# Fitting a nanobody to a PEP-CTERM protein

How does a binder cover a surface where oily side chains lie among hydroxyls and carboxylates? Burying the former is usually favorable, but polar groups that lose their water need new partners. That was the problem posed by a patch of strands and loops on a PEP-CTERM sorting domain-containing protein from a Burkholderiaceae bacterium.

The target sequence: MFKFRSWVQAGVVALCCWGGAASALQVQFTAVDVVDTTPGSDAWRYDYVASGAFAEFQGFTLIYDRAAYAGLSLTAPPAASAFDPTLAQPDMGLGVDGLLSLTAQRSIGAGESFAFSVGFVHLGVGKPGSQPFELFADDFSITGGGITSAVPEPATTALMLVGLMALGLRARRH

The starting nanobody (VHH): QVQLVESGGGLVQPGRSLRLSCAASGYISSIYVMAWYRQAPGKQRELVASILLPTNTRYADSVKGRFTISRDNGKNTVYLQMNSLKPEDTAVYYCNVKRDDYWGQGTQVTVSS

Here is the predicted structure of the unmutated complex.
């Protein structure tokens, strides 16, 4: 009976098509596998860094697919002077996704960055990926949306792997 | 599509209270923003209260301190508690979900002695 939300599909299409102008909000995340001794639990944390302009009482909502996420927690809230967070759990019985909404408590400038972290249990296969988000006005009407972006693997790790390969090739010669 | 059913309206004396309910059913992929609007005869529909689930709320100035919007965490139901009702609160009250595309049929509230 339950279907995937149509705007999640529209959000993916929008990411491809609306990149012509500078995005109002950019949200980057790092997915951290949290070592947890609880059997059958695949605990993770998203560490977010975001930037975008907001007037007071505007904000955005991150959406967590109820089929892939459980047990959401705001493990590191944003600065309270900047954003008021509200968190709702995913619920398969009610057919609702998990939600983290950040409501600006003052004007936030376009060059201002802010950080926050969300813990969760991952129900899906493999590494947890990007989350869609929606922007809202001061009356909560939806004004836009996008998709979060994963932070690329550090160049240091790539350089170390190249170095080990080079050492292996040198050891083979002689 | 979402179906919205408003209930709880009626005729009350000034100073009394009513509680409106809005139950959402059907395709419910985006119920996290819900709102109450009202329309008095001969007037434009106006926003009364909105909620970004579960608890973040906004109110029109004319109802602040008297009306409270809330959600039942175990249901897709949003409430409007209306205290200290005045004759100027007389209107048809409509429930709305995210954007203007989903509306209920409305419930009449009449405040009269």
């Amino acid at each position: 009976m339950f279907k995937f939300r149509s705007w999640v599909q529209a959000g993916v299409v929008a990411l491809c098509c609306w990149g012509g102008a500078a995005s109002a909000l950019q949200v980057q995340f790092t997915a951290v596998d949290v070592v947890d001794t609880t059997p059958g639990s695949d605990a993770w944390r998203y560490d977010y860094v975001a930037s975008g302009a907001f007037a007071e009482f505007q904000g955005f909502t991150l959406i967590y697919d109820r089929a892939a996420y459980a047990g959401l927690s705001l493990t590191a809230p944003p600065a309270a002077s900047a954003f008021d967070p509200t968190l709702a759990q995913p619920d398969m019985g009610l057919g609702v996704d998990g939600l983290l909404s950040l409501t600006a408590q003052r004007s936030i400038g376009a060059g201002e960055s802010f950080a926050f972290s969300v813990g969760f249990v991952h129900l899906g296969v493999g590494k947890p990926g990007s989350q869609p988000f929606e922007l809202f006005a001061d009356d909560f009407s939806i004004t836009g949306g996008g998709i979060t972006s994963a932070v690329p693997e550090p160049a240091t790790t790539a350089l170390m792997l190249v170095g080990l390969m080079a050492l292996g090739l040198r050891a083979r010669r002689h | 599509q979402v179906q919205l059913v408003e209930s709880g309206g009626g005729l009350v004396q000034p100073g009394r209270s009513l509680r409106l309910s809005c139950a959402a059913s059907g395709y419910i992929s985006s119920i996290y923003v819900m709102a109450w609007y009202r329309q008095a005869p001969g007037k434009q529909r106006e926003l009364v209260a909105s909620i970004l689930l579960p608890t973040n709320t906004r109110y029109a100035d004319s109802v602040k301190g008297r009306f409270t919007i809330s959600r039942d965490n175990g249901k897709n139901t949003v409430y409007l508690q209306m205290n200290s009702l005045k004759p100027e609160d007389t209107a048809v009250y409509y429930c709305n979900v995210k954007r203007d595309d989903y509306w209920g049929q409305g419930t009449q509230v009449t405040v009269s002695s």

Every structure and binding verdict here came from computation, not experiment. Residues are numbered sequentially along each chain, not by an antibody scheme. Each trial was built on and compared with the reference, the best design up to that point.

## The CDR loops against the target's strands

Trial 1 combined p.Tyr32Asn/p.Lys98Tyr, in CDR1 and CDR3, and the modelled interaction got weaker. Tyr32 had rested on target Leu99 and hydrogen-bonded to target Glu134, while Lys98 lay near the like charge of target Arg5. The variant could not be placed reliably, and neither replacement could be blamed alone.

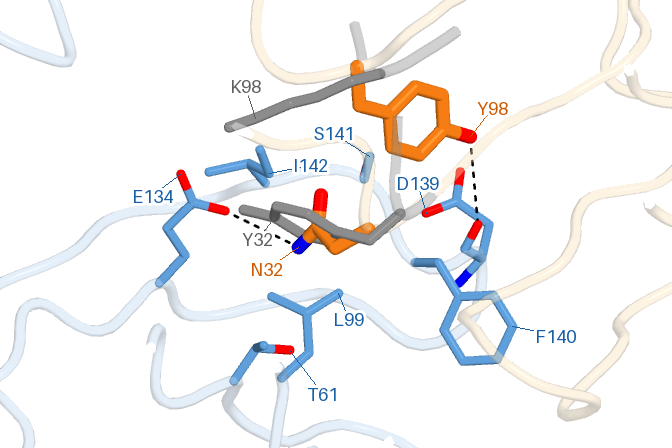
The p.Tyr32Asn/p.Lys98Tyr sites, with old side chains in gray, new ones in orange and target residues, including Leu99, Glu134 and Phe140, in blue. Only one of the repeated predictions is pictured each time, with dashes for its possible hydrogen bonds; the text counts only contacts that most of the models share.

In trial 2, p.Leu52Gly in CDR2 was predicted to destabilize the complex severely. Leucine had nestled against target Phe136 and Phe140, and without it no dependable binding mode emerged. Glycine probably left those rings uncovered and may have loosened the loop.

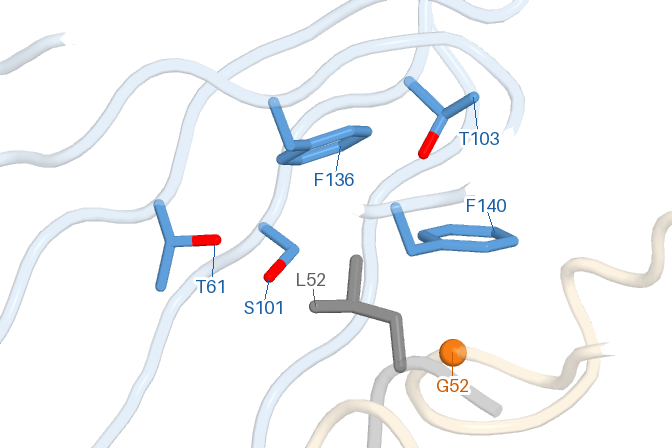
The p.Leu52Gly site with target Phe136 and Phe140.

Trial 3, p.Leu53Met/p.Asn56Lys in CDR2, left the prediction essentially unchanged. Methionine leaned on target Leu99, which leucine had only grazed. Lysine kept asparagine's contact with target Phe140 but exchanged a hydrogen bond to target Thr103 for a salt bridge to target Asp84. Gains and losses may have cancelled, and the pair was not kept.

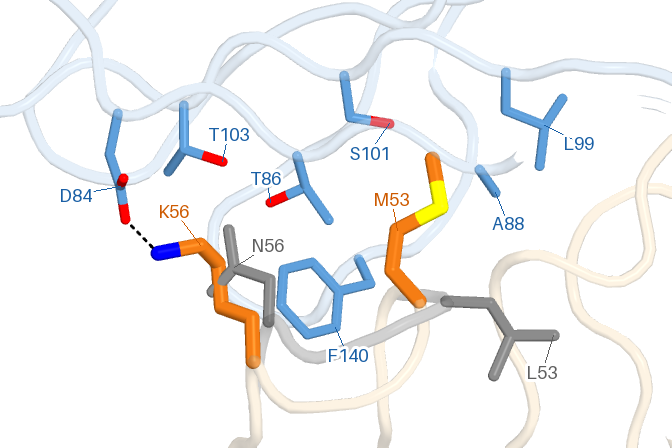
The p.Leu53Met/p.Asn56Lys sites with target Asp84, Leu99, Thr103 and Phe140.

## CDR1 and the target's loops

With p.Val33Ile in trial 4, the modelled interaction got stronger. Both side chains lay against target Phe140, so the partner stayed the same. Isoleucine's extra carbon plausibly filled the space beside the ring better. This design became the reference.

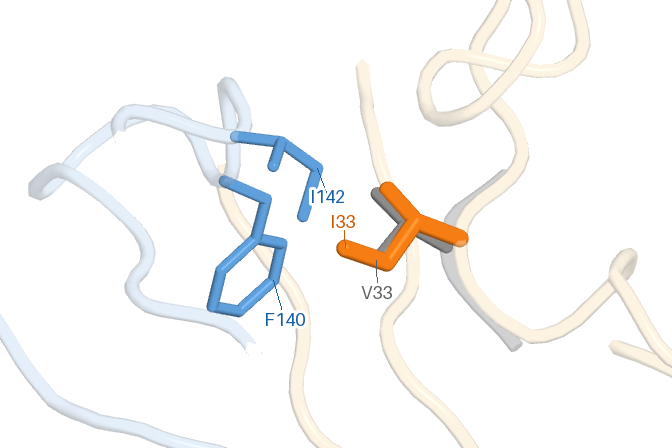
The p.Val33Ile site with target Phe140 and Ile142.

Trial 5, p.Ser29Asp, was expected neither to help nor to hurt. Serine had skimmed target Arg66, Gly95 and Asp97, whereas aspartate formed a salt bridge with that arginine. Such pairs often barely repay the cost of stripping water from their charges, which may have been true here. Ser29 stayed.

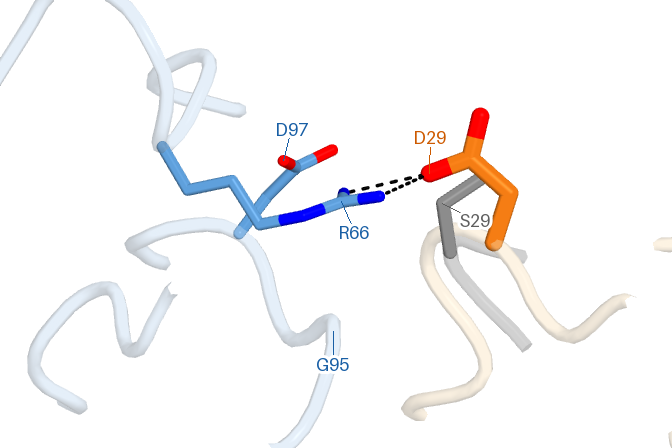
The p.Ser29Asp site with target Arg66, Gly95 and Asp97, the old binder laid onto the new pose.

Predicted stability held level with p.Tyr27Asp in trial 6. Tyrosine had only brushed target Arg66, and aspartate found no lasting partner despite its complementary charge. The position seemed peripheral, and the reference stood.

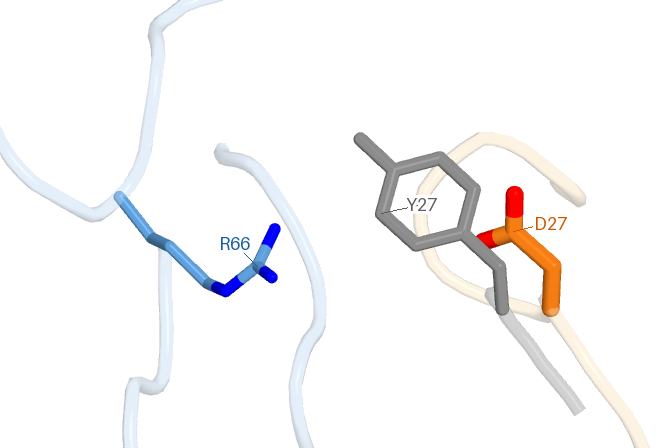
The p.Tyr27Asp site with target Arg66.

## CDR3 and the center of the interface

Trial 7 introduced p.Lys98Pro, which was predicted to stabilize the complex. In the reference, this CDR3 lysine had hydrogen-bonded to the backbone of target Asp139 and lain against target Phe140. Proline made only glancing contact with target Phe140, Ser141 and Ile142. Elsewhere, binder Ser50 gained packing against target Phe140, and binder Arg58 settled against target Asp139 while losing its hydrogen bond to the backbone of target Phe57. Proline's rigidity may have favored a different fit, and it was carried forward.

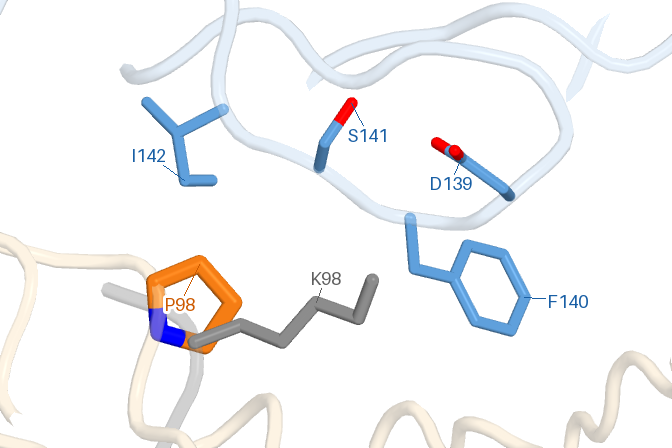
The p.Lys98Pro site with target Asp139, Phe140, Ser141 and Ile142.

In trial 8, p.Tyr32Leu made the modelled interaction much weaker. The CDR1 tyrosine had covered target Thr61, Leu99 and Glu134 while hydrogen-bonding to the glutamate. Leucine offered neither a flat ring nor a hydroxyl, and the variant had no convincing placement. Hydrophobicity alone appeared insufficient for this mixed patch.

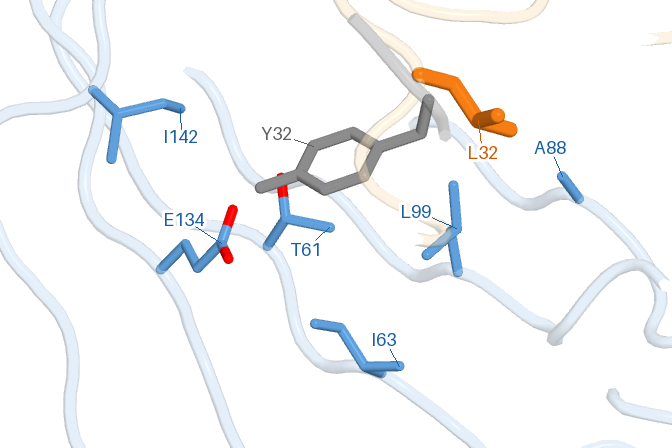
The p.Tyr32Leu site with target Thr61, Leu99 and Glu134.

Trial 9, p.Ile33Tyr/p.Ser50Ile, was expected to hurt badly. Ile33 had contacted target Phe140 and Ile142, while Ser50 in CDR2 had touched the same ring and hydrogen-bonded to the backbone of target Asp139. The new complex was too uncertain to read. Crowding or the missing serine hydroxyl could have been responsible, but the two replacements were not separated.

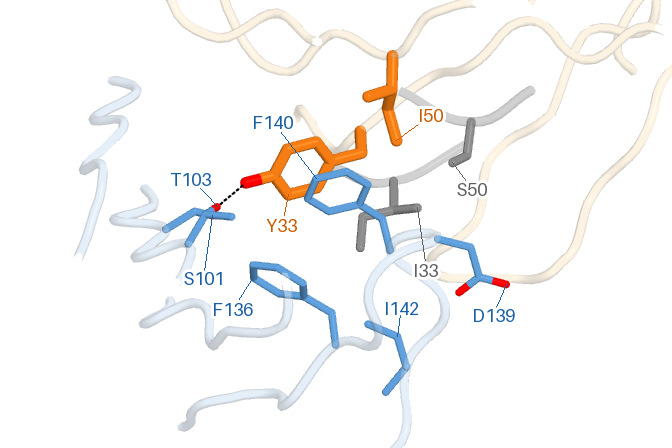
The p.Ile33Tyr/p.Ser50Ile sites with target Asp139, Phe140 and Ile142.

Trial 10 made p.Ser50Arg, and predicted stability fell sharply. Serine's short reach had suited a close approach to the target's Asp139 backbone and Phe140 ring. Arginine was probably too long for that space despite the acidic residues nearby, although no trustworthy model emerged to show a clash.

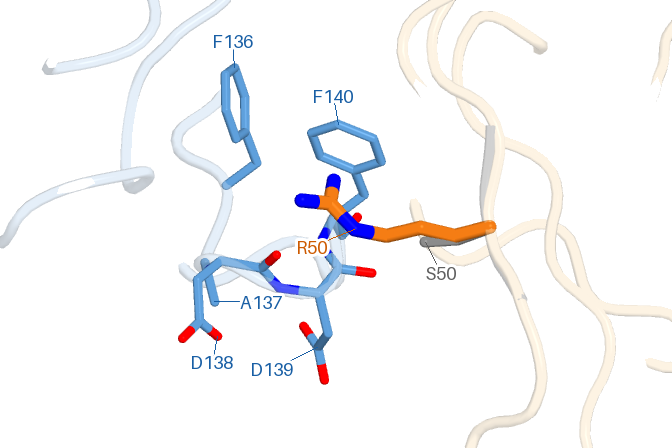
The p.Ser50Arg variant laid onto the earlier design's pose, with target Asp138, Asp139 and Phe140.

The p.Tyr32Glu/p.Asp100Glu pair in trial 11 was predicted to destabilize the complex greatly. Binder Asp100 in CDR3 had lacked a regular partner, whereas Tyr32 had hydrogen-bonded to target Glu134. Putting another carboxylate there could have caused repulsion as well as lost packing. With two replacements and an unresolved binding mode, that remained an inference.

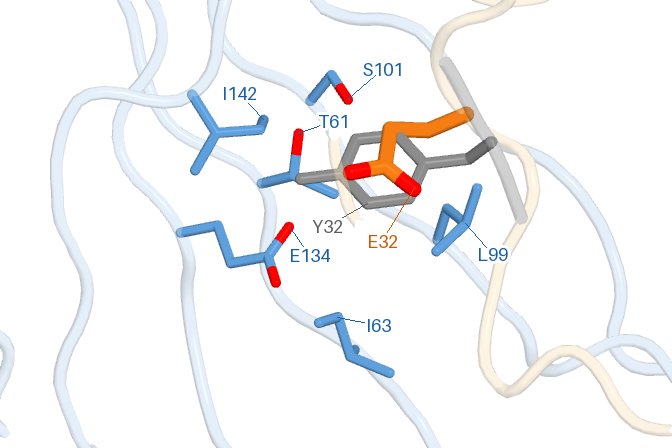
The p.Tyr32Glu site with target Thr61, Leu99 and Glu134.

## CDR2 around target Phe140

Trial 12, p.Ile51Lys, was expected to help. Old and new residues alike made only marginal contact with target Phe140, though binder Pro54 gained packing against target Leu87. The contacts at position 51 did not explain the improvement. Lys51 joined Ile33 and Pro98 in the reference.

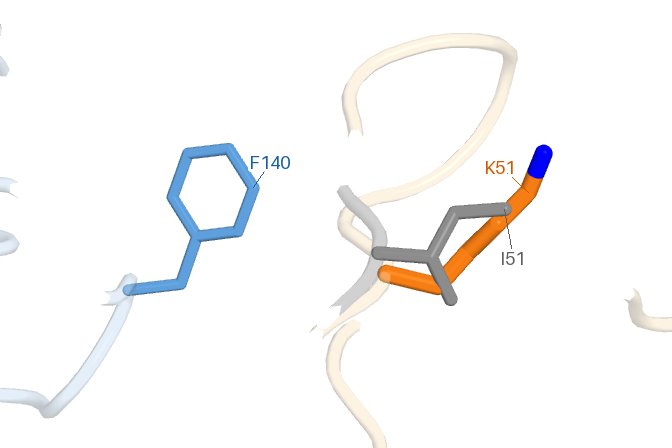
The p.Ile51Lys site with target Phe140.

After p.Asn56His in trial 13, the modelled interaction was far weaker. Asparagine had hydrogen-bonded to target Thr86. Histidine bonded to target Asp84 instead, while touching target Thr86 and Phe140. Farther away, binder Tyr32 lost its packing against target Glu134, and binder Pro54 lost target Leu87 and Ala88. Since flexible lysine had been tolerated here in trial 3, the rigid ring may have pushed the binder out of alignment.

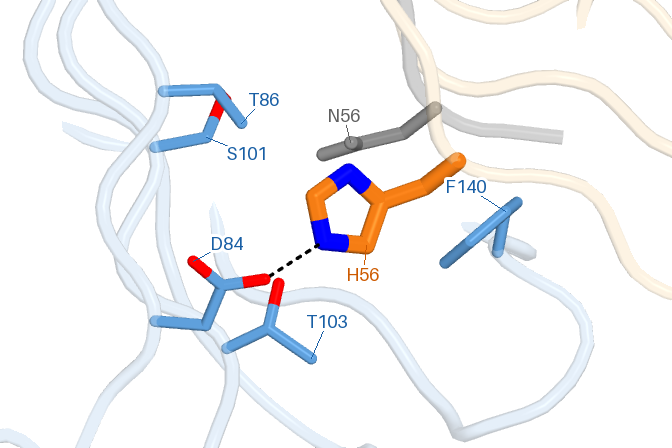
The p.Asn56His site with target Asp84, Thr86 and Phe140.

## Around target Val96, Asp97 and Leu99

Trial 14, p.Ser30Thr in CDR1, made no appreciable difference to the prediction. Threonine preserved serine's packing against target Val96 and its hydrogen bond to the backbone of target Asp97. It also packed against that aspartate and hydrogen-bonded to its side chain. The added contacts brought no clear benefit, so the reference kept serine.

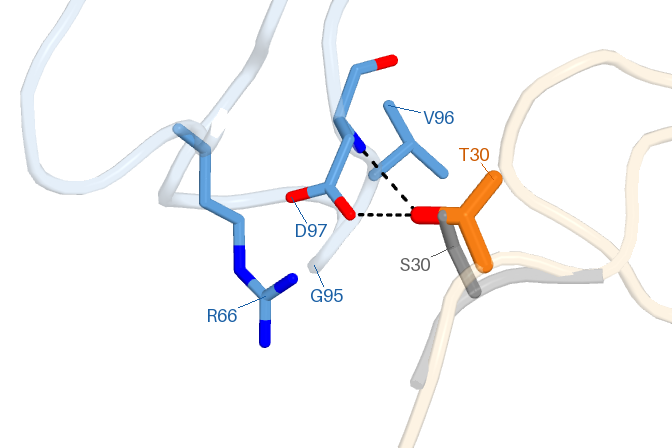
The p.Ser30Thr site with target Val96 and Asp97.

In trial 15, p.Tyr32Thr was expected to hurt severely. Threonine retained a hydroxyl but was probably too short to span target Thr61, Leu99 and Glu134 as tyrosine had. As with every other variant at this position, the binder found no reliable orientation.

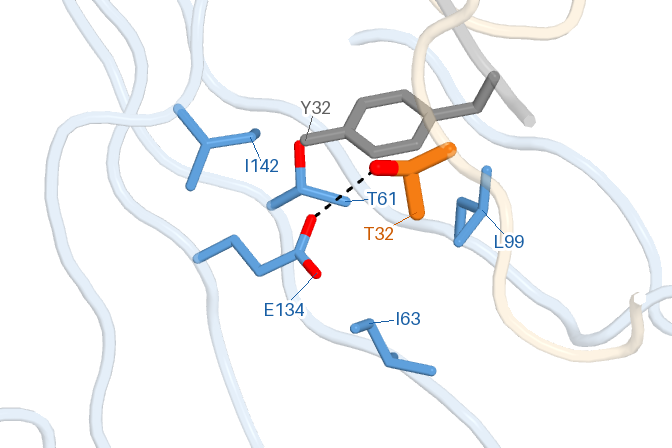
The p.Tyr32Thr site with target Thr61, Leu99 and Glu134.

Trial 16 combined p.Ser30Thr/p.Leu53Met, and the modelled interaction got stronger. Thr30 again added packing and a hydrogen bond to target Asp97, while Met53, like leucine before it, only grazed target Leu99. Binder framework residue Asn73 gained contact with target Leu94, and binder Pro54 lost target Leu87. Each replacement had appeared in a neutral trial, so the benefit may have depended on their combination in this background. Both were kept.

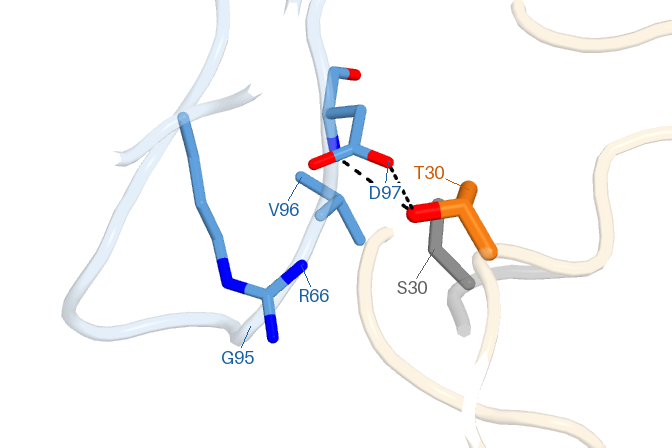
The p.Ser30Thr site with target Arg66, Gly95, Val96 and Asp97.

## The assembled interface

The best design carried p.Ser30Thr/p.Val33Ile/p.Ile51Lys/p.Leu53Met/p.Lys98Pro. Its interface was confidently modelled, and its predicted interaction was far stronger than the starting nanobody's.

The final sequence: QVQLVESGGGLVQPGRSLRLSCAASGYISTIYIMAWYRQAPGKQRELVASKLMPTNTRYADSVKGRFTISRDNGKNTVYLQMNSLKPEDTAVYYCNVPRDDYWGQGTQVTVSS

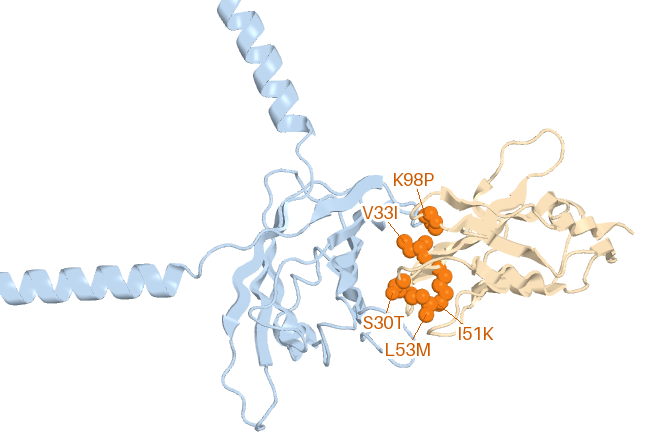
The whole final complex, with the target in pale blue, the binder in pale orange and side chains that differ from the start as orange spheres.

The predictions favor a binder that surrounds target Phe140 closely, with aliphatic side chains at positions 33 and 52, a small hydrogen-bonding serine at 50 and a compact amide at 56. They also favor tyrosine at 32, whose ring and hydroxyl together suit target Thr61, Leu99 and Glu134. Binder Arg58 and Arg99 supported this center in the final model, through a hydrogen bond to the backbone of target Asp138 and a salt bridge to target Glu134 respectively, though neither was varied. Around them, the preferred binder residues are Pro98, Lys51 and Thr30 paired with Met53.

The predictions argue against shrinking binder Tyr32 or Leu52, adding bulk at position 50, or placing histidine at 56. Acidic residues at binder positions 27 and 29 offer little expected gain. Against this target, a close fit at the center appears to matter more than an extra salt bridge at the edge.